# Antibody Fv designs against a Cellvibrionaceae DUF1330 protein

The starting design is an antibody Fv with a heavy chain (HC) and a light chain (LC), and it has no reliably predicted position on its target, a DUF1330 domain-containing protein from Cellvibrionaceae. All structures and binding outcomes here are computer predictions, not measurements.

Target sequence: MSKNNQPAFLLVCGETTGAPMDPEYVKRSAPIAMQTGLMPIAIGEVGNQVEVLEGELPEGVGFVAIEQFPSMDALKEFYHSEQYQSAIPFRKDSFKINFLAAVDGLSQADLEARAKAAAELVE

Starting design: VH: QVQLVESGAEVKKPGSSVKVSCKASGGTYAYFAISWVRQAPGQGPEWMGGINRNQDETKYAPKFQGRVTITADDFAGTVYMELSSLRSEDTAMYYCAKIFGYLNISPLAVWGKGTTVTVSS VL: QSVLTQPPSVSAAPGQKVTISCSGSSSITGSLSVSWYQQLPGTAPKLLIYDNIFRASGIPDRFSGSKSGTSATLGITGLQTGDEADYYCGTLESRNSLVWVFGGGTKLTVL

Folding the sequences together gives this model.
Amino acid sequence: MSKNNQPAFLLVCGETTGAPMDPEYVKRSAPIAMQTGLMPIAIGEVGNQVEVLEGELPEGVGFVAIEQFPSMDALKEFYHSEQYQSAIPFRKDSFKINFLAAVDGLSQADLEARAKAAAELVE
Amino acid sequence: QVQLVESGAEVKKPGSSVKVSCKASGGTYAYFAISWVRQAPGQGPEWMGGINRNQDETKYAPKFQGRVTITADDFAGTVYMELSSLRSEDTAMYYCAKIFGYLNISPLAVWGKGTTVTVSS
Amino acid sequence: QSVLTQPPSVSAAPGQKVTISCSGSSSITGSLSVSWYQQLPGTAPKLLIYDNIFRASGIPDRFSGSKSGTSATLGITGLQTGDEADYYCGTLESRNSLVWVFGGGTKLTVL
Repeated sequence: MSKNNQPAFLLVCGETTGAPMDPEYVKRSAPIAMQTGLMPIAIGEVGNQVEVLEGELPEGVGFVAIEQFPSMDALKEFYHSEQYQSAIPFRKDSFKINFLAAVDGLSQADLEARAKAAAELVE
Repeated sequence: QVQLVESGAEVKKPGSSVKVSCKASGGTYAYFAISWVRQAPGQGPEWMGGINRNQDETKYAPKFQGRVTITADDFAGTVYMELSSLRSEDTAMYYCAKIFGYLNISPLAVWGKGTTVTVSS
Repeated sequence: QSVLTQPPSVSAAPGQKVTISCSGSSSITGSLSVSWYQQLPGTAPKLLIYDNIFRASGIPDRFSGSKSGTSATLGITGLQTGDEADYYCGTLESRNSLVWVFGGGTKLTVL
């Protein structure tokens, strides 16, 4: 597991079924989402807020989202919690997940190193 | 845990401006969805405006349109609220508050302690 | 135009129950996701209830929320003197908006 000193991001690609969101999913998932510090930073429907510039999304993808957590441990606490796991059956009527992926964020040191490397390529 | 800290109390003269900062901690993007709410003595809270960096959107209450400016410094992880043309009626406690956005739910989940702005001649 | 209306005050004895109502205009009532805030004297507001019925983390179960038709209700049972505070309901003006509206507030006195 990565260290808890940098943010982590949950990448979501999914399809809606057209069914309304089950209130039981919200009831079970919202408290742990709030407790673990989930913050949506991008949410978009394909064809509106999401423009495919190159390549293809998985077939059927209707939305893409990026959720930030304060750390990878917080992200994994959210996902693996009994609270969230108990919500998943109530999500499935409304959403089909194409993928759900956890990604480590870059530290400040990582960002500075990337900026230095980019500057050297230009010079 | 997200925490919000406003800058210190200020005393201002009528006609001047004030700029209050709100430093968010507890996550790199913790400042992305912040509202400003004020509360005059003996009054209820009054929403002034807010910023959503996810959607590159800033909104202001009609009462404050033209006098309030809300900005963010992404490097410092800080949101600022500037109120110009101050009057005695602007004397109040000023709060920043974090919008917790999850699905279709958006409460003001975390509040700073607030900071006092006093406008006196 | 004010969107949310609350009674200006309520009171009850320790150990009793009170309810505080919050009514919206008919133009926004079908979409309301109401949250409730407690403001103890000299402190910042604190989230009690979100999305009409869910308690925020750390809020005891004697605080409850409900919604019926165009009204939301905060219920407080087992009143304690420490519950003496101002209570505000709040909501976003629309789903895709940052624009917040608050009720005028209700002062709870515990006698």

Numbering runs sequentially along each chain, without an antibody scheme. Residues marked HC or LC are the binder's; all others are the target's. Each round edits the baseline, the best design so far.

## 1. HC Tyr29 to His, LC Ala56 to Pro

With HC Tyr29 to His in CDR-H1 and LC Ala56 to Pro in CDR-L2, the binder is predicted to hold the target about as tightly as the baseline does. Neither design settles into a clear pose, so there are no contacts to compare. The baseline stays.

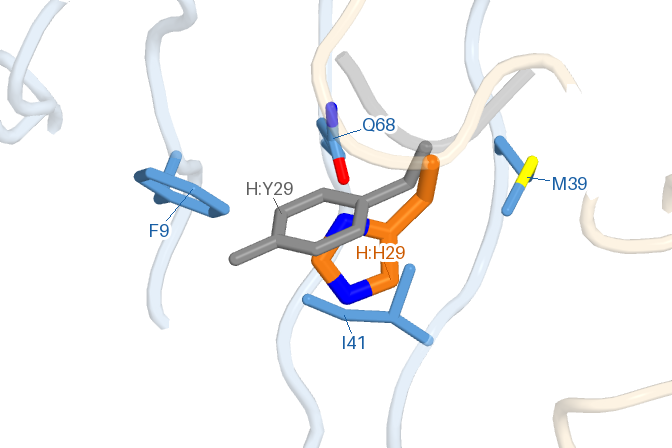
HC Tyr29 to His near target Met39, Ile41 and Gln68, with the old side chain gray, the new one orange and target residues blue. Only one of the repeated predictions is pictured each time, with dashes for its possible hydrogen bonds; the text goes by what most predictions agree on, which may be fewer bonds.

## 2. HC Gly26 to His, HC Tyr102 to Val

HC Gly26 to His in CDR-H1 and HC Tyr102 to Val in CDR-H3 together lower predicted binding. The placement remains uncertain, so contacts offer no explanation, and neither edit can be singled out. Both are dropped.

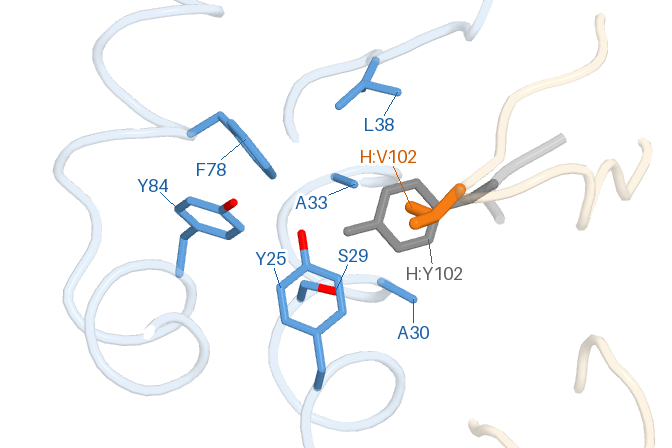
HC Tyr102 to Val with target Ser29, Ala30, Ala33 and Leu38.

## 3. LC Phe54 to Ile

The LC Phe54 to Ile variant, in CDR-L2, is predicted to be the stronger binder. A defined pose appears, with LC Ile54 against Val26 and Lys27 on a target helix. The smaller, branched side chain may fit there more easily than a ring. This becomes the baseline.

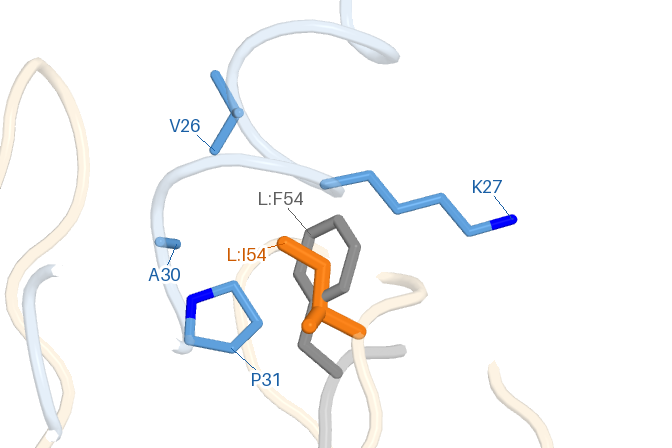
LC Phe54 to Ile with target Val26, Lys27, Ala30 and Pro31.

## 4. HC Leu103 to Asp

HC Leu103 to Asp, in CDR-H3, greatly weakens predicted binding. The leucine rests on Met21 and Tyr25, whereas the variant has no dependable pose. This hydrophobic patch probably cannot repay the cost of stripping water from a carboxylate. The leucine stays.

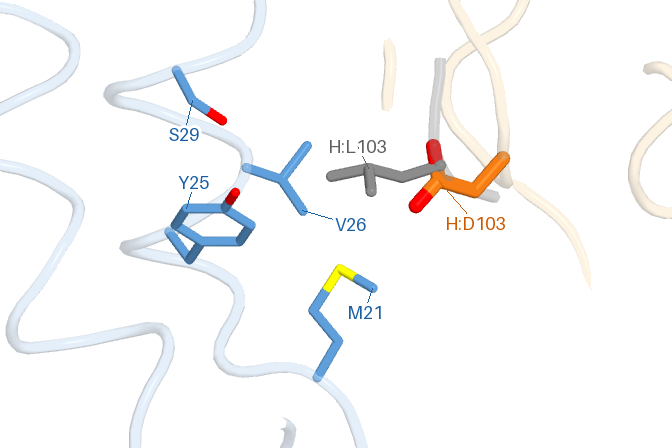
HC Leu103 to Asp, overlaid on the earlier pose, with target Met21, Tyr25 and Val26.

## 5. HC Ala109 to Gly

After HC Ala109 to Gly, in CDR-H3, the modelled grip is looser than the baseline's. The alanine's methyl group touches Met34, while glycine makes no consistent contact. Losing that packing, or making the loop more flexible, could explain the drop. The edit is discarded.

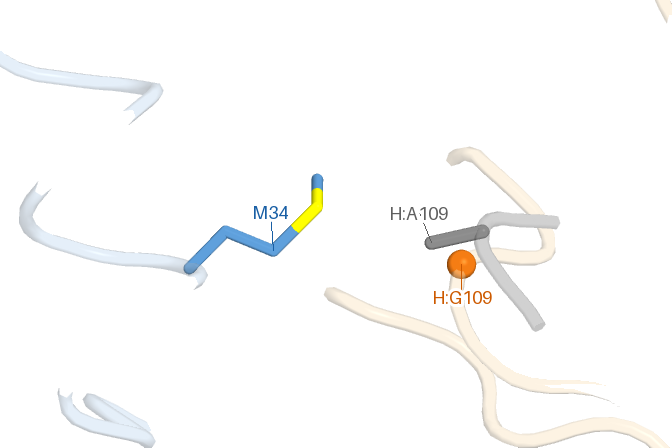
HC Ala109 to Gly with target Met34.

## 6. HC Tyr102 to Asn

Predicted binding goes down with HC Tyr102 to Asn. The tyrosine hydrogen-bonds to Ser29 and lies against Ser29, Ala30, Ala33 and Leu38; with asparagine, the pose becomes uncertain. Asparagine can form hydrogen bonds too, but likely lacks the reach and surface to cover this site. The tyrosine stays.

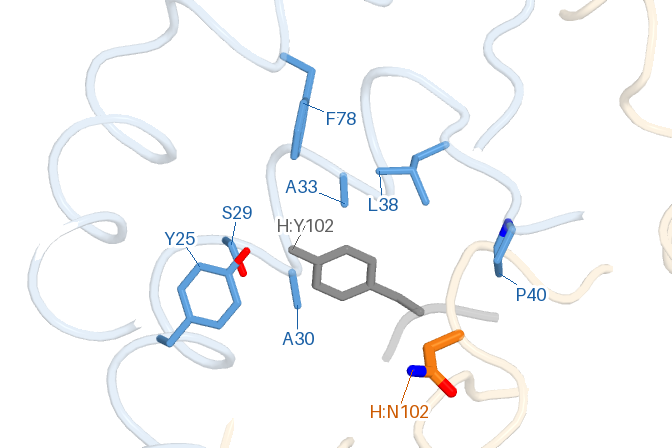
HC Tyr102 to Asn, overlaid on the earlier pose, with target Ser29, Ala30, Ala33 and Leu38.

## 7. LC Tyr50 to Val

Against the baseline, the framework variant LC Tyr50 to Val is predicted to be the weaker binder. The tyrosine covers Ala30 and Met34, but valine only grazes Met34, suggesting it is too short. The pose shifts, and HC Ile105 gains a contact with Val26 that apparently does not compensate. The baseline stands.

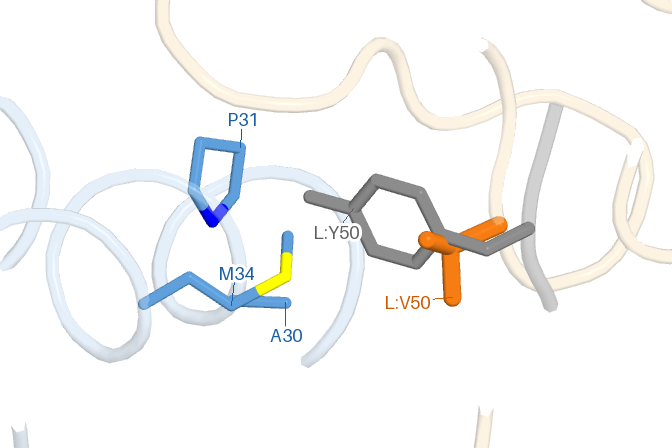
LC Tyr50 to Val with target Ala30, Pro31 and Met34.

## 8. HC Leu103 to Phe, HC Ala109 to Asp

HC Leu103 to Phe with HC Ala109 to Asp strengthens predicted binding. HC Phe103 keeps Met21 and Tyr25 and also reaches Val26 and Phe95, while HC Asp109 still contacts Met34. Elsewhere, HC Ile105 gains Val26, LC Ile54 loses it, and HC Tyr29 loses Gln68. A larger ring plausibly suits the hydrophobic patch, but neither edit's share is isolated. Both carry forward.

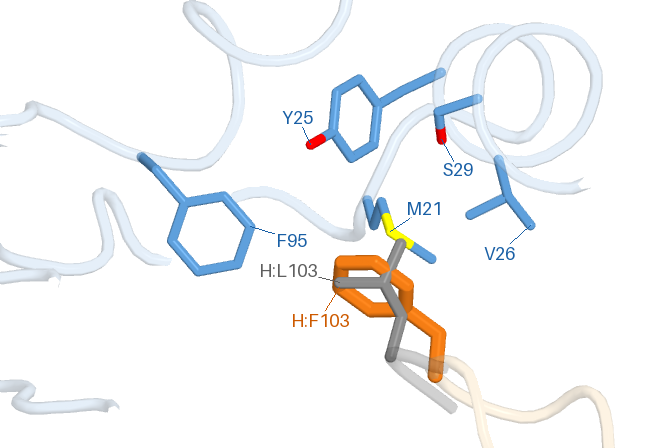
HC Leu103 to Phe with target Met21, Tyr25, Val26 and Phe95.

## 9. HC Phe100 to Tyr

With HC Phe100 to Tyr, in CDR-H3, the binder is expected to hold on more loosely. The phenylalanine sits on Ala33 and Met34. Tyrosine keeps the Met34 packing and hydrogen-bonds to the backbone of Ala33, Met34 and Leu38, but HC Phe32 loses Met39 and HC Asn54 loses Ile41. Accommodating the hydroxyl may cost more in packing than the new bonds return. The edit is dropped.

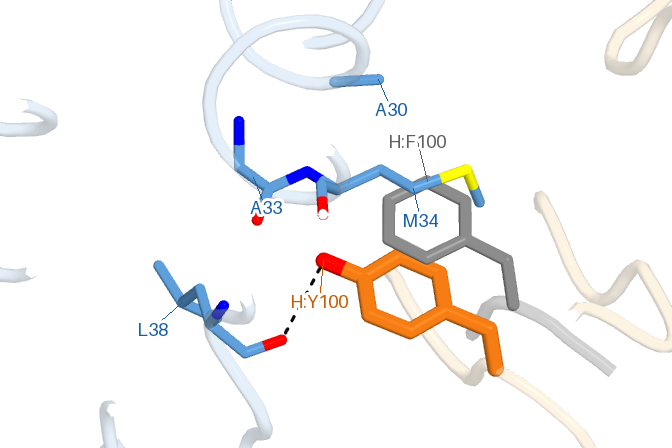
HC Phe100 to Tyr with target Ala33, Met34 and Leu38.

## 10. HC Phe100 to Lys, LC Ile54 to Arg

Computed binding falls sharply with HC Phe100 to Lys and LC Ile54 to Arg. No clear pose survives. Lysine puts a charge where a ring covered Ala33 and Met34, and arginine replaces a residue touching the positively charged Lys27. Either could be responsible, and neither is kept.

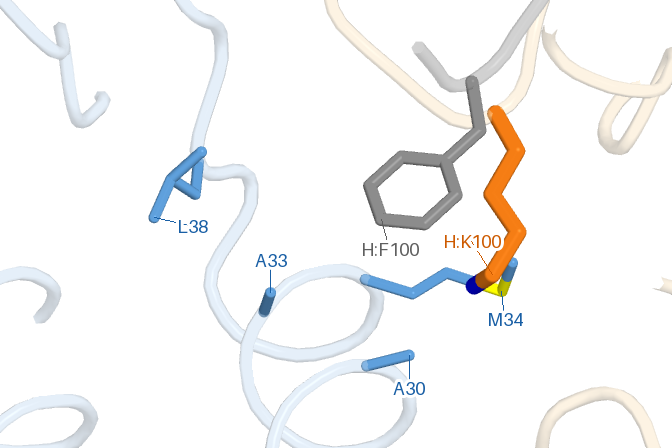
HC Phe100 to Lys, overlaid on the earlier pose, with target Ala33, Met34 and Leu38.

## 11. HC Thr28 to Lys

The HC Thr28 to Lys variant, in CDR-H1, is predicted to be a much weaker binder. Threonine only brushes Pro7 and Gln68; lysine instead meets Asn5, and HC Ile105 loses Val26. These modest changes do not explain so large a drop. The threonine stays.

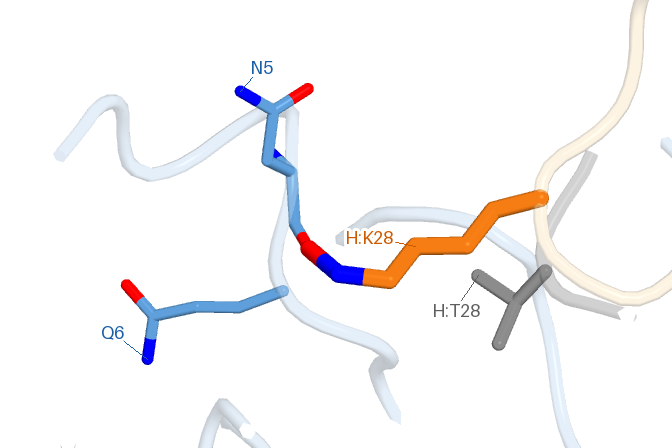
HC Thr28 to Lys, with the old binder overlaid on the new pose, near target Asn5 and Gln6.

## 12. HC Gly101 to Arg

HC Gly101 to Arg, in CDR-H3, strengthens modelled binding. Both residues make only marginal contact with Pro40. Elsewhere, HC Tyr29 gains Met39 and Gln68, while HC Ile105 loses Val26. The benefit may be indirect, perhaps because replacing glycine restrains the loop and changes how the binder sits. This becomes the baseline.

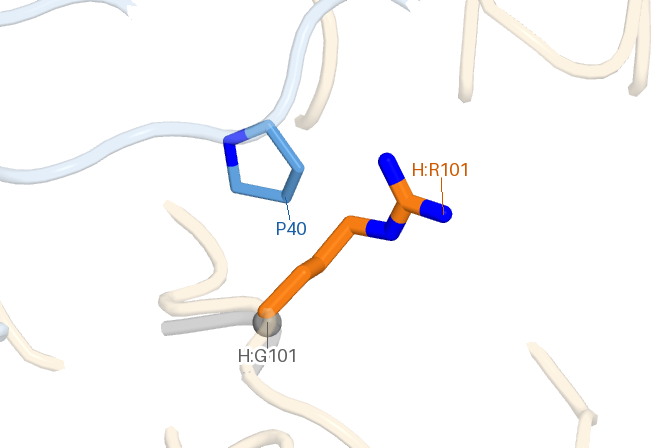
HC Gly101 to Arg with target Pro40.

## 13. HC Phe32 to Leu

After HC Phe32 to Leu, in CDR-H1, the predicted hold is about as tight as the baseline's. The phenylalanine has no persistent contact in this baseline, and leucine just skims Ile41, so little seems to be gained or lost. The baseline stays.

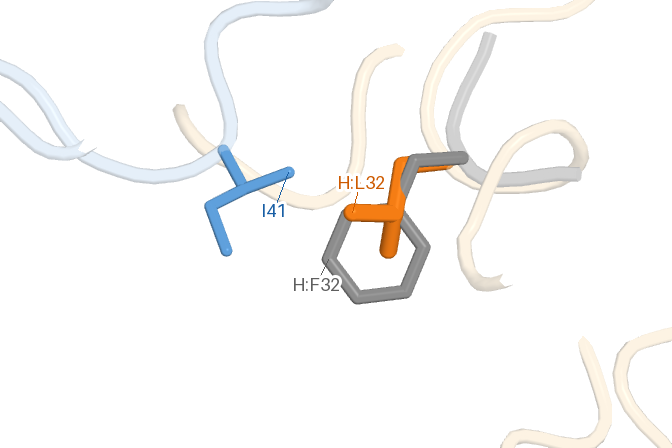
HC Phe32 to Leu with target Ile41.

## 14. HC Tyr29 to Asn, HC Asn54 to Ile

Predicted binding goes up with HC Tyr29 to Asn and, in CDR-H2, HC Asn54 to Ile. HC Asn29 retains Met39 and Gln68 and adds a hydrogen bond to the Gly37 backbone. HC Ile54 gives up the asparagine's bond to the Pro40 backbone, but covers Met39 as well as Ile41. A nonpolar side chain plausibly suits this strand, though the gain belongs to the pair. Both are kept.

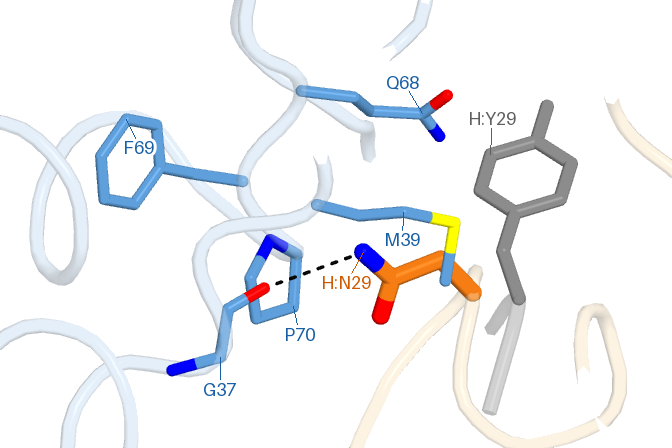
HC Tyr29 to Asn, with the old binder overlaid on the new pose, near target Gly37, Met39 and Gln68.

## The final design

The round 14 design is the best overall. It is predicted to bind far better than the start, with moderate confidence in its interface. It carries LC Ile54 and HC Asn29, Ile54, Arg101, Phe103 and Asp109.

Final design: VH: QVQLVESGAEVKKPGSSVKVSCKASGGTNAYFAISWVRQAPGQGPEWMGGINRIQDETKYAPKFQGRVTITADDFAGTVYMELSSLRSEDTAMYYCAKIFRYFNISPLDVWGKGTTVTVSS VL: QSVLTQPPSVSAAPGQKVTISCSGSSSITGSLSVSWYQQLPGTAPKLLIYDNIIRASGIPDRFSGSKSGTSATLGITGLQTGDEADYYCGTLESRNSLVWVFGGGTKLTVL

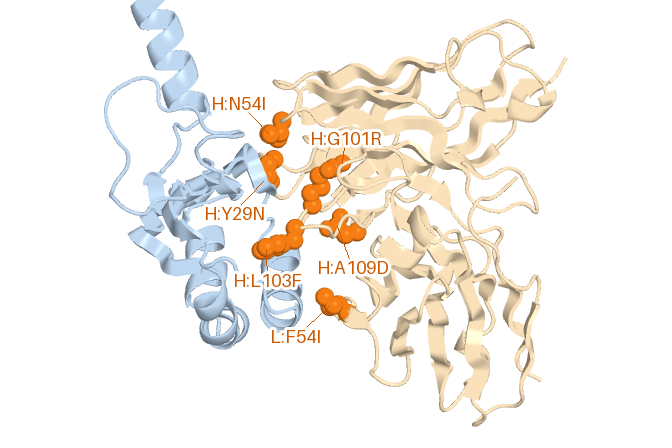
The final complex, with the target pale blue, the binder pale orange and side chains that differ from the start as orange spheres.

## What the target wants

The predictions favor broad, mostly hydrophobic coverage of the helix from Tyr25 to Met34. HC 103 suits a large nonpolar side chain against Met21, Tyr25 and Val26. HC 102 suits tyrosine, which both packs and hydrogen-bonds to Ser29. Met34 is surrounded by HC Phe100, HC Asp109, LC Leu47 and LC Tyr50, with phenylalanine preferred at HC 100 and an aromatic ring at LC 50. At LC 54, beside Lys27 and Pro31, isoleucine is favored over phenylalanine.

On the neighboring strand, the predictions favor nonpolar HC Ile54 over Met39 and Ile41, paired with polar HC Asn29 bonding to the Gly37 backbone. Arginine beats glycine at HC 101, near Pro40, and HC 32 tolerates phenylalanine or leucine.

They argue against aspartate at HC 103, lysine at HC 28, glycine at HC 109, smaller replacements for HC Tyr102 or LC Tyr50, and positive charges at HC 100 and LC 54 together. Extra hydrogen bonds, as with HC Tyr100, need not improve predicted binding when packing is lost nearby.